# A minibinder for a PepSY-like protein from Dinghuibacter

The target was a PepSY-like beta-lactamase inhibitor from Dinghuibacter, or possibly one domain of it: MNFIIPAQKIAVSLLLSATLTTYALASEAPVRDVNEKAKKAFVRTFPNAEAINWTESKDGDTYTAYFRMYDVKTVANFDRDGQIISVIRYYGEDRLPLTVLSLLKTRYAGKNIAGVTELSKNQNEDVAYYIKLQDDAHWYTVKIIGNDMEETERLDKQQ

The starting design was a helical minibinder of 86 residues: MEEKLKKFIELLKKAVEQAAKEGEDLSGVSSYLDMLKILRKGLNVDEETFTRYQLDLAEIYFDIPEKGDEEKYQELLKAVKEVAEK

Co-folded model of the target and the binder:
């Protein structure tokens, strides 16, 4: 239950939306089916997910699950048909694939990895890794896709 | 976290004002996905910049219960609502 506060606020918003739909004498429109499609796809794709919180965009066209899977903070976005739009994972150096870590070390050896953000998009097989690194002078963000490595940000530290 | 959130609040206010000028309906905004759509339309940023906003905002949302930043998140939503109601 790591996200009780956000879930309660999101759940209240979703409840108010559903109530308003019922109040408007709306038909039994496919809102329920769209919601269930995303949840069904979620359970199939992430069978060991924990601490799950759902949000819905105001237009009802996207659904977001915030959860943990093996203690990895994960955000999955679904369209109204239950197709996965994107998956975002946040973890440290210890879960970075060794091939990615090895490539990173060719240019950034000796810098401390402060965090990894992993982005997967629907039907695109190339996973993007955004690695935040630091030394005494700078913060760096490095993007790795496959064998391609690009420094996308370098910020001076303020002493 | 606080400085990162402050920068996002300022960025979001700018985007909301631009989106409102263009006639975008800003009522009912309540999720980070709604805010991402506003940022994209209001700032007309390229895909890489949009992706960085998506990742940062999603991470902020995850940090709220663990770091006690709930009030800062509500401040973000309030700023969006105030501009939308003008």
């Amino acid at each position: 239950m790591n996200f009780i506060i956000p879930a309660q606020k999101i759940a209240v918003s979703l409840l108010l939306s559903a109530t308003l739909t019922t109040y408007a004498l709306a038909s039994e429109a496919p809102v329920r089916d769209v919601n269930e499609k995303a949840k069904k796809a979620f359970v199939r794709t992430f069978p060991n997910a924990e601490a799950i919180n759902w949000t819905e965009s105001k237009d009802g066209d996207t659904y977001t699950a915030y959860f943990r899977m093996y203690d990895v903070k994960t955000v999955a976005n679904f369209d109204r048909d239950g197709q996965i739009i994107s998956v975002i994972r946040y973890y440290g150096e210890d879960r970075l694939p060794l091939t990615v870590l090895s490539l990173l070390k060719t240019r950034y050896a000796g810098k401390n990895i402060a965090g990894v953000t992993e982005l997967s998009k629907n039907q695109n097989e190339d996973v993007a890794y955004y690695i935040k690194l630091q030394d005494d002078a700078h913060w760096y963000t490095v993007k790795i896709i496959g064998n391609d490595m690009e420094e996308t940000e370098r910020l001076d530290k303020q002493q | 976290m606080e400085e990162k959130l402050k920068k996002f609040i300022e960025l979001l206010k700018k985007a909301v004002e631009q989106a409102a000028k263009e006639g975008e309906d800003l009522s009912g905004v309540s999720s980070y996905l709604d805010m991402l759509k506003i940022l994209r339309k209001g700032l007309n940023v390229d895909e890489e910049t949009f992706t960085r906003y998506q990742l940062d905002l999603a991470e902020i949302y995850f940090d709220i219960p663990e770091k006690g930043d709930e009030e800062k998140y509500q401040e973000l939503l309030k700023a969006v609502k105030e501009v939308a109601e003008k």

Let us begin with the site, a surface made mostly of β-strands. The binder's third helix lay across it, setting Leu55 among the target's Ile88, Thr117, Leu119 and Tyr130, and placing Tyr61 and Phe62 against the target's Tyr66. Charged residues along this helix paired with the target's Arg68, Lys73, Lys143 and Glu153. To one side, the binder's second helix and the loop before it met a target loop bearing Lys58.

Every structure and effect here came from computation, and none from experiment. Each mutant carried one or two swaps in the binder and was compared with the working design, the best one up to that point.

## 1. Leu55→Phe

With Leu55→Phe in the third helix, predicted affinity fell. Leucine had nestled among the target's Ile88, Thr117, Leu119 and Tyr130, while its backbone hydrogen-bonded to the target's Tyr90. The mutant could not be placed reliably, so we had no new contacts to inspect. Phenylalanine is also hydrophobic, but its broad, rigid ring may have been too much for this patch. Leucine stayed.

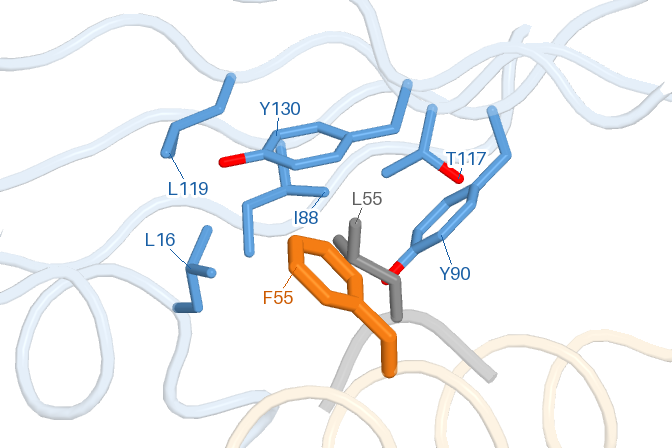
Leu55→Phe beside the target's Ile88, Tyr90, Thr117, Leu119 and Tyr130, with the old side chain in gray, the new one in orange and target residues in blue. Here and below, any dashes link polar atoms that lie close in one sampled model; a bond that most other predictions lack is treated as absent in the text.

## 2. Asp34→Gln and Ala58→Phe

Together, Asp34→Gln and Ala58→Phe underperformed in silico. Asp34, in the second helix, had rested against the target's Ser57 and Lys58 and hydrogen-bonded to that lysine's backbone. Ala58, in the third helix, had just grazed the target's Val75, Ile88 and Tyr90. The mutant's position was uncertain. Glutamine might have disturbed the loop contact, or the ring might have crowded the strands, and neither swap was kept.

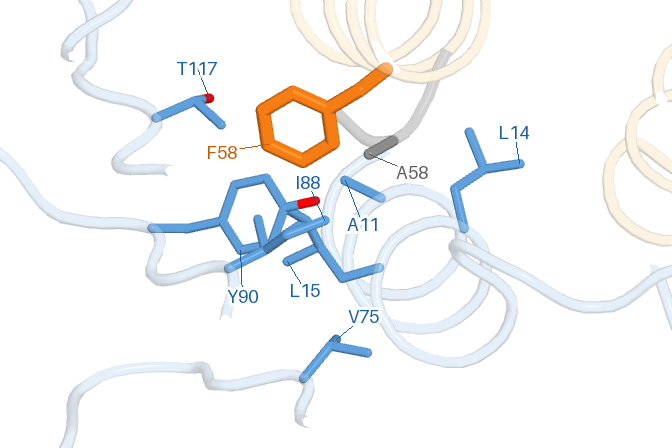
Ala58→Phe near the target's Val75, Ile88, Tyr90 and Thr117.

## 3. Tyr61→Phe

Tyr61→Phe, in the third helix, brought a large predicted gain. Both rings lay against the target's Tyr66, and the only chemical difference was a hydroxyl group. Yet the binder shifted. Its Ala58 settled onto the target's Val75, and its Asp25 and Glu59 formed salt bridges with the target's Lys58 and Lys73, respectively.

The hydroxyl had shown no hydrogen bond to the target. Burying an unpaired polar group is costly, so removing it may have let the helix sit more snugly. This mutant became the working design.

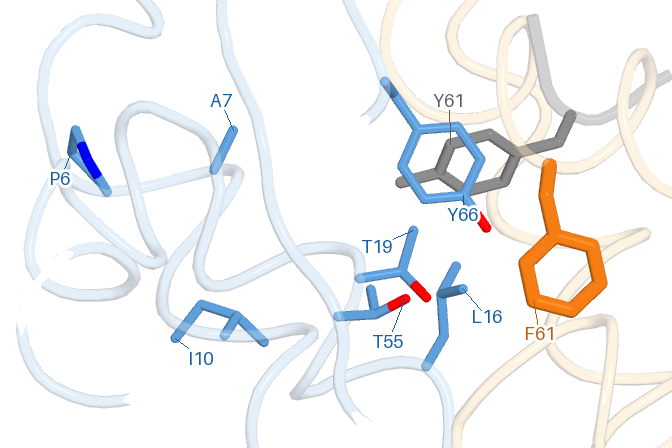
Tyr61→Phe with the target's Tyr66, Thr55, Ile10 and Leu16.

## 4. Phe62→Leu

One residue along, Phe62→Leu sent computed binding sharply down. The ring had spread over the target's Tyr66, Phe67, Lys73 and Val75. Leucine kept the last two and reached Thr74 and Tyr90, but let go of both Tyr66 and Phe67.

As the binder moved, its Pro65 met the target's Asn53, but its Tyr32 left the target's Thr64 and Val75, and the salt bridge from its Asp25 broke. A broad aromatic face seemed to span this surface in a way leucine could not. Phe62 was retained.

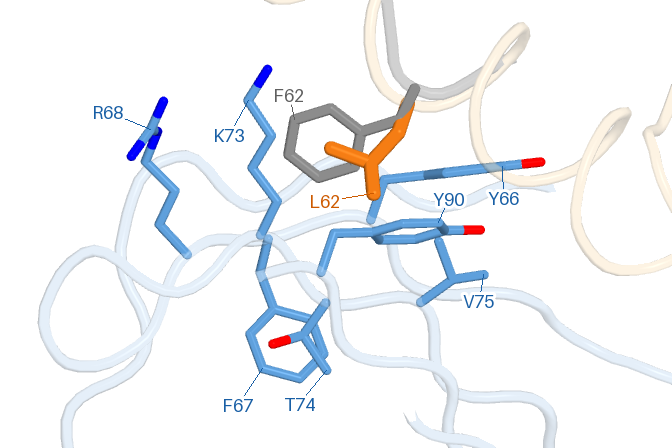
Phe62→Leu among the target's Tyr66, Phe67, Lys73, Thr74, Val75 and Tyr90.

## 5. Leu55→Ile and Asp56→Glu

The neighboring swaps Leu55→Ile and Asp56→Glu were predicted to improve binding. Isoleucine kept all of leucine's partners, including the backbone hydrogen bond to the target's Tyr90, and neither acid at position 56 held a lasting contact. The binder shifted, and its Asp25 lost the salt bridge to the target's Lys58.

Those contacts did not explain the gain. Isoleucine's branching might have fitted better, or glutamate might have steadied the helix, which it favors more than aspartate does. Both went into the working design.

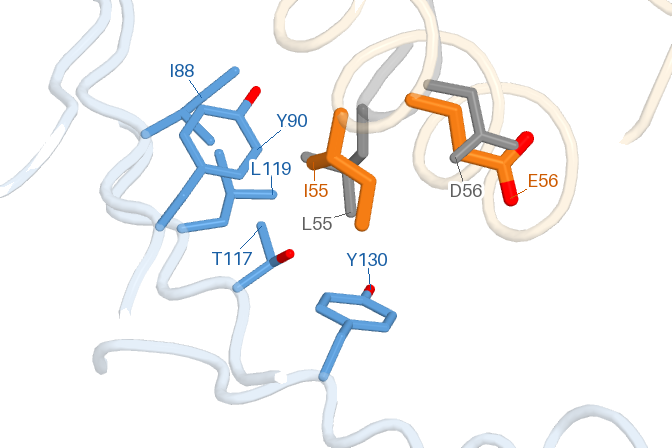
Leu55→Ile and Asp56→Glu by the target's Ile88, Tyr90, Thr117, Leu119 and Tyr130.

## 6. Ser31→Thr

Ser31→Thr, in the loop before the second helix, left predicted affinity about where it was. Serine had only skimmed the target's Thr55, Glu56 and Ser57, and threonine did the same. The extra methyl group apparently found little to hold, and the working design kept serine.

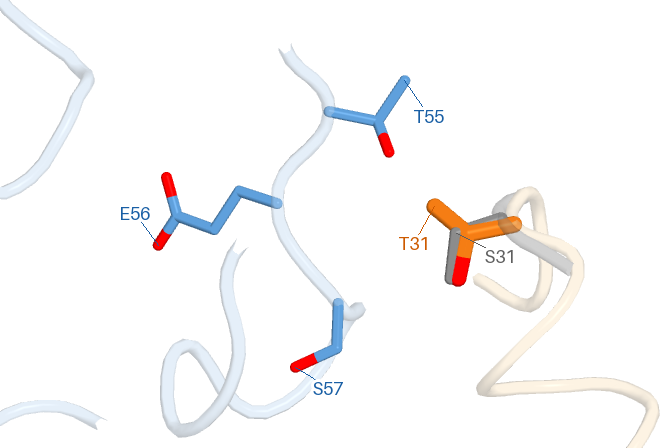
Ser31→Thr next to the target's Thr55, Glu56 and Ser57.

## 7. Lys37→His and Ala58→Ile

Combining Lys37→His with Ala58→Ile produced a large predicted loss. Lys37, in the second helix, had formed a salt bridge with the target's Asp61, and Ala58 had sat against the target's Val75. No dependable arrangement emerged for the mutant. A shorter, mostly neutral histidine would struggle to keep that bridge, while isoleucine could have wedged the third helix away from the strands. Either might have been responsible, and both were dropped.

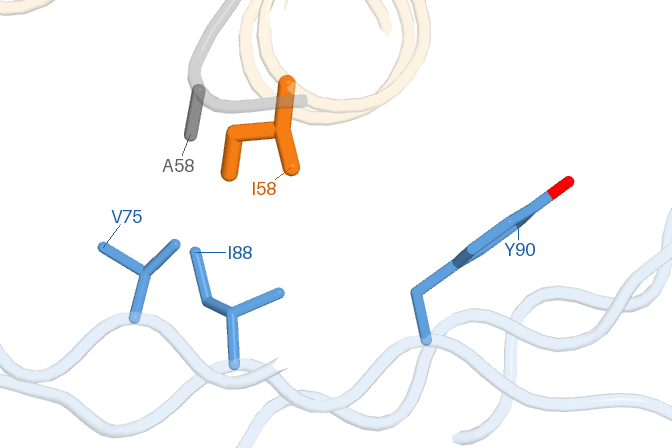
Ala58→Ile facing the target's Val75, Ile88 and Tyr90.

## 8. Ser31→Thr and Pro65→Ile

When Ser31→Thr was paired with Pro65→Ile, computed binding went up. Proline, in the third helix, had made no persistent contact, whereas isoleucine lay against the target's Asn53 and Tyr66. Thr31 now rested on the target's Thr55.

Elsewhere, the binder's Ser27 gained a backbone hydrogen bond to the target's Lys58, its Glu48 reached the target's Thr152, and its Phe62 reached the target's Arg68. The bridge from its Lys37 to the target's Asp61 was lost.

Since threonine alone had made no difference, isoleucine was the likelier source of the gain, though the two may have cooperated. It plausibly added hydrophobic cover around the target's Tyr66, and it restored a backbone NH that proline lacks. Both swaps were carried forward.

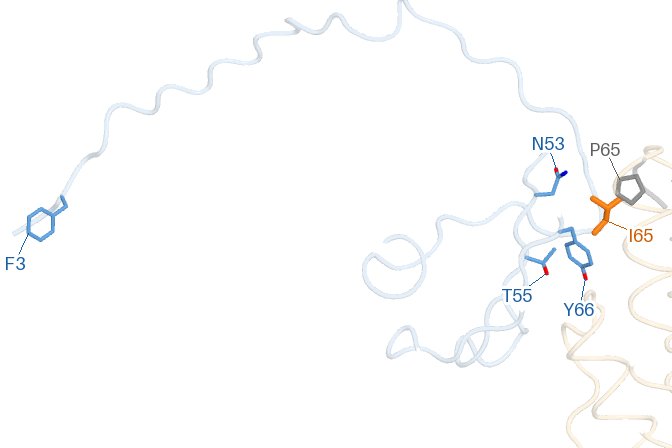
Pro65→Ile with the target's Phe3, Asn53, Thr55 and Tyr66.

## 9. Ile55→Glu and Tyr73→Phe

Predicted affinity fell steeply with Ile55→Glu and Tyr73→Phe. Ile55 had occupied the patch around the target's Ile88 and Leu119, while the binder's Tyr73, in the fourth helix, had no regular partner on the target. The mutant found no trustworthy placement. Pushing a carboxylate into a largely hydrophobic patch was the more obvious suspect, although an effect of Phe73 on the binder's fold could not be excluded. We moved on without either.

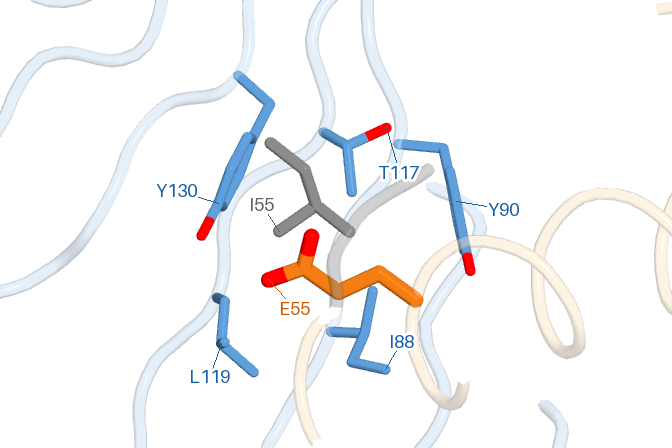
Ile55→Glu among the target's Ile88, Tyr90, Thr117, Leu119 and Tyr130.

## 10. Arg52→Leu and Ala58→Met

Arg52→Leu with Ala58→Met, both in the third helix, was predicted to impair binding severely. Leucine gave up arginine's salt bridge with the target's Glu153 and leaned on the target's Tyr130. Methionine kept alanine's contact with the target's Val75 and extended to Ile88.

The binder shifted, bringing its Tyr32 onto the target's Thr64, Tyr66 and Asn77. However, its Ile55 lost the target's Ile88, its Leu33 lost the target's Asn77, and its Glu59 lost the bridge to the target's Lys73. Methionine may have displaced Ile55, though this pair could not prove it. The working design was unchanged.

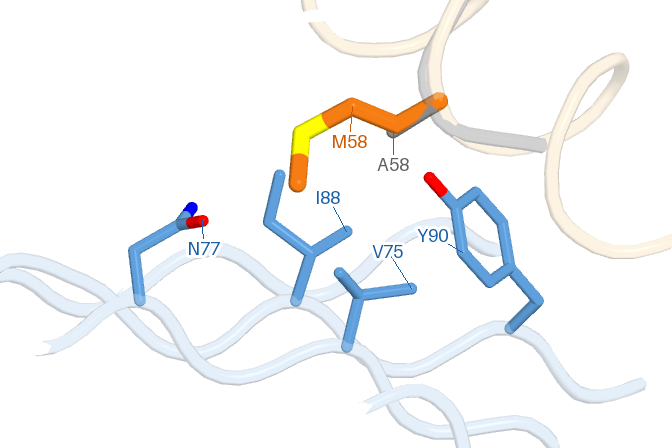
Ala58→Met near the target's Val75, Asn77, Ile88 and Tyr90.

## 11. Gly28→Asp and Thr31→Ile

The loop swaps Gly28→Asp and Thr31→Ile underperformed badly in silico. Gly28 had lightly brushed the target's Lys58, and Thr31 had rested on the target's Thr55. The mutant's placement was too doubtful to read contacts from. An acid near a lysine might sound attractive, but glycine permits backbone shapes that other residues resist, and isoleucine removed a hydroxyl beside a polar surface. Either could have unsettled the loop, which stayed as it was.

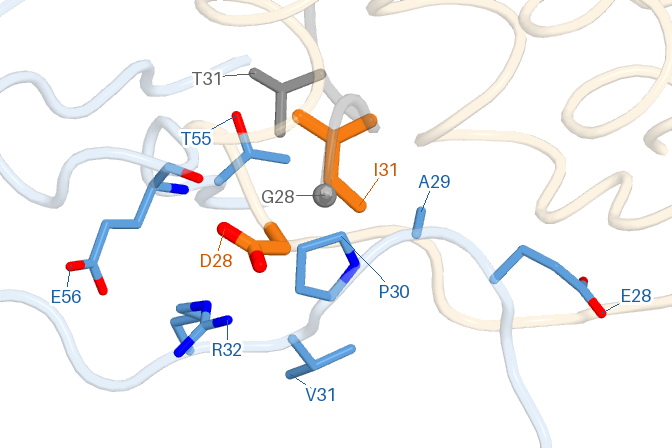
Thr31→Ile and Gly28→Asp, laid onto the earlier design's pose, with the target's Glu28, Val31, Arg32, Thr55 and Glu56.

## 12. Glu59→Leu and Asp63→Gln

After Glu59→Leu and Asp63→Gln, computed binding held about level. Both of these third-helix acids had formed salt bridges with the target's Lys73. Leucine preserved the side-chain contact and backbone hydrogen bond with the target's Tyr90, while glutamine only just reached the lysine. The binder's Phe62 also lost the target's Arg68.

The bridges thus seemed dispensable, perhaps because water competes well for exposed charges, or because leucine compensated. The acids remained in the working design.

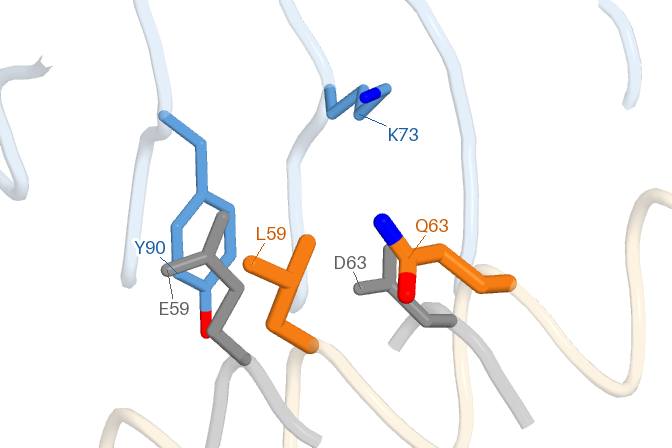
Glu59→Leu and Asp63→Gln beside the target's Lys73 and Tyr90.

## 13. Val16→Ala

Val16→Ala, in the first helix, gave neither a predicted gain nor a loss. Neither side chain had a stable contact with the target, which fitted that result. The bridge between the binder's Lys37 and the target's Asp61 reappeared without evident benefit, and valine stayed.

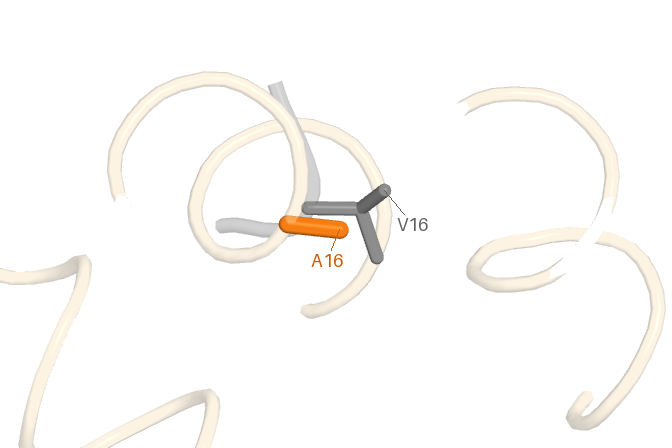
Val16→Ala, with no target residue close enough to be drawn.

## 14. Tyr32→Phe and Leu33→Glu

In the second helix, Tyr32→Phe and Leu33→Glu made little difference to predicted affinity. Tyr32 by now only skirted the target's Thr64, Tyr66, Asn77 and Ile88, and phenylalanine was similarly loose. Leu33 had lain against the target's Thr62 and Asn77, whereas glutamate hydrogen-bonded to the side chain and backbone of the target's Thr64. This polar edge apparently accepted either kind of contact. Neither swap was adopted.

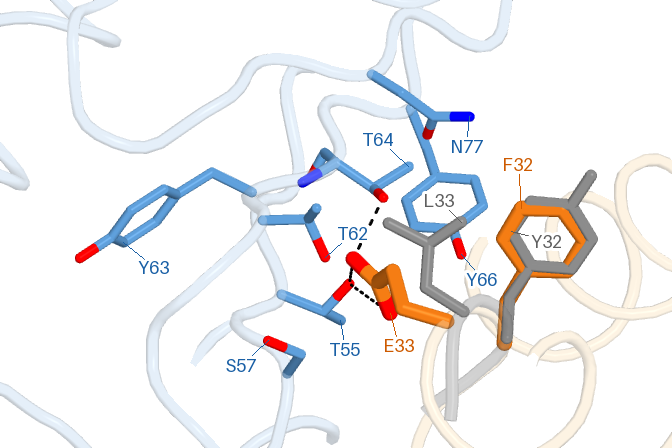
Leu33→Glu and Tyr32→Phe near the target's Thr62, Thr64, Tyr66 and Asn77.

## 15. Tyr32→Leu

Tyr32→Leu performed much like the working design in silico. Leucine traded tyrosine's glancing contacts for equally faint ones with the target's Tyr66 and Val75. The same ring-to-leucine change had been costly at binder position 62, which suggested that a ring mattered where it was closely engaged. Tyr32 was left in place.

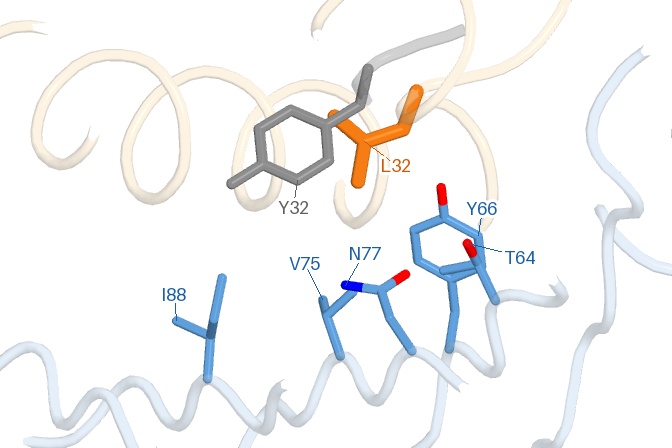
Tyr32→Leu by the target's Thr64, Tyr66, Val75, Asn77 and Ile88.

## 16. Arg52→Ile

Computed binding was essentially unchanged by Arg52→Ile. The binder shifted, exchanging the salt bridge with the target's Glu153 for a hydrophobic contact with the target's Tyr130. Leucine had made the same exchange in mutant 10, so suspicion for that loss fell more heavily on Met58, although leucine was never tested alone. Arginine was kept.

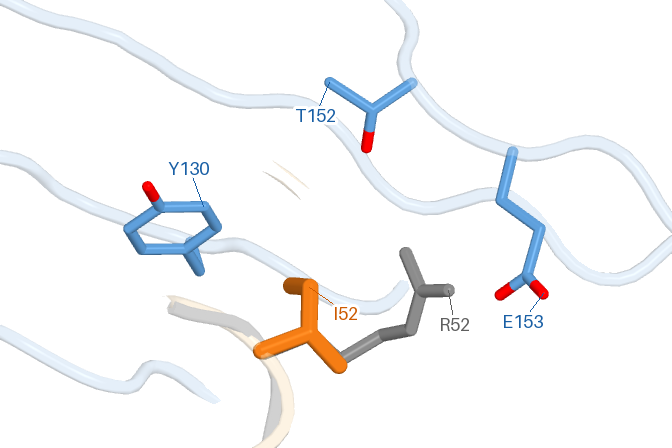
Arg52→Ile with the target's Tyr130, Thr152 and Glu153.

## 17. Arg52→Glu and Glu59→Arg

The charge reversals Arg52→Glu and Glu59→Arg had no clear effect on predicted affinity. Glu52 sat near the like-charged Glu153 of the target. Arg59 lost the bridge to the target's Lys73, but kept both interactions with Tyr90 and added a hydrogen bond to the target's Thr117.

The binder shifted, with its Lys37 regaining the target's Asp61 and its Phe62 leaving the target's Arg68. The swaps could have offset each other, but the result agreed with earlier signs that these charges mattered little. Neither was carried forward.

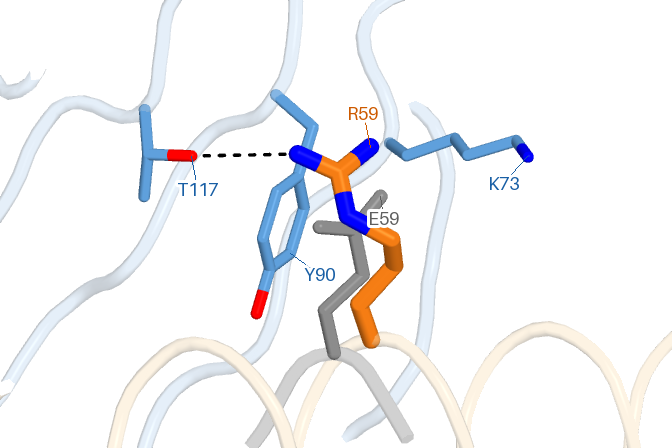
Glu59→Arg near the target's Lys73, Tyr90 and Thr117.

## The final design and what this target wants

The best design overall was mutant 8: MEEKLKKFIELLKKAVEQAAKEGEDLSGVSTYLDMLKILRKGLNVDEETFTRYQIELAEIFFDIIEKGDEEKYQELLKAVKEVAEK

It carried Ser31→Thr, Leu55→Ile, Asp56→Glu, Tyr61→Phe and Pro65→Ile. It far outperformed the starting design in silico, and its interface was predicted with confidence.

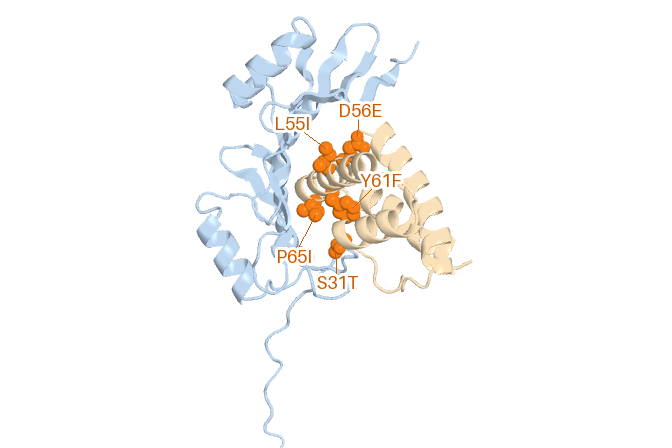
The whole final complex, with the target in pale blue, the binder in pale orange and the side chains that differ from the start as orange spheres.

The predictions favored a close-fitting hydrophobic face on the binder's third helix. Position 55 suited a branched aliphatic residue, isoleucine or leucine, against the target's Ile88, Thr117, Leu119 and Tyr130. Around the target's Tyr66, they favored phenylalanine over tyrosine at 61, phenylalanine over leucine at 62, and probably isoleucine over proline at 65. Position 58, facing the target's Val75, seemed best kept as alanine, though every larger residue there came with a second swap.

Binder positions 32, 33, 52, 59 and 63 were more forgiving, and the salt bridges to the target's Lys73 and Glu153 could be traded away with little predicted cost. What the predictions argued against was a ring at 55 or the loss of the ring at 62 and, less certainly, a charge at 55, bulk at 58, or changing the loop's Gly28 and Thr31 together.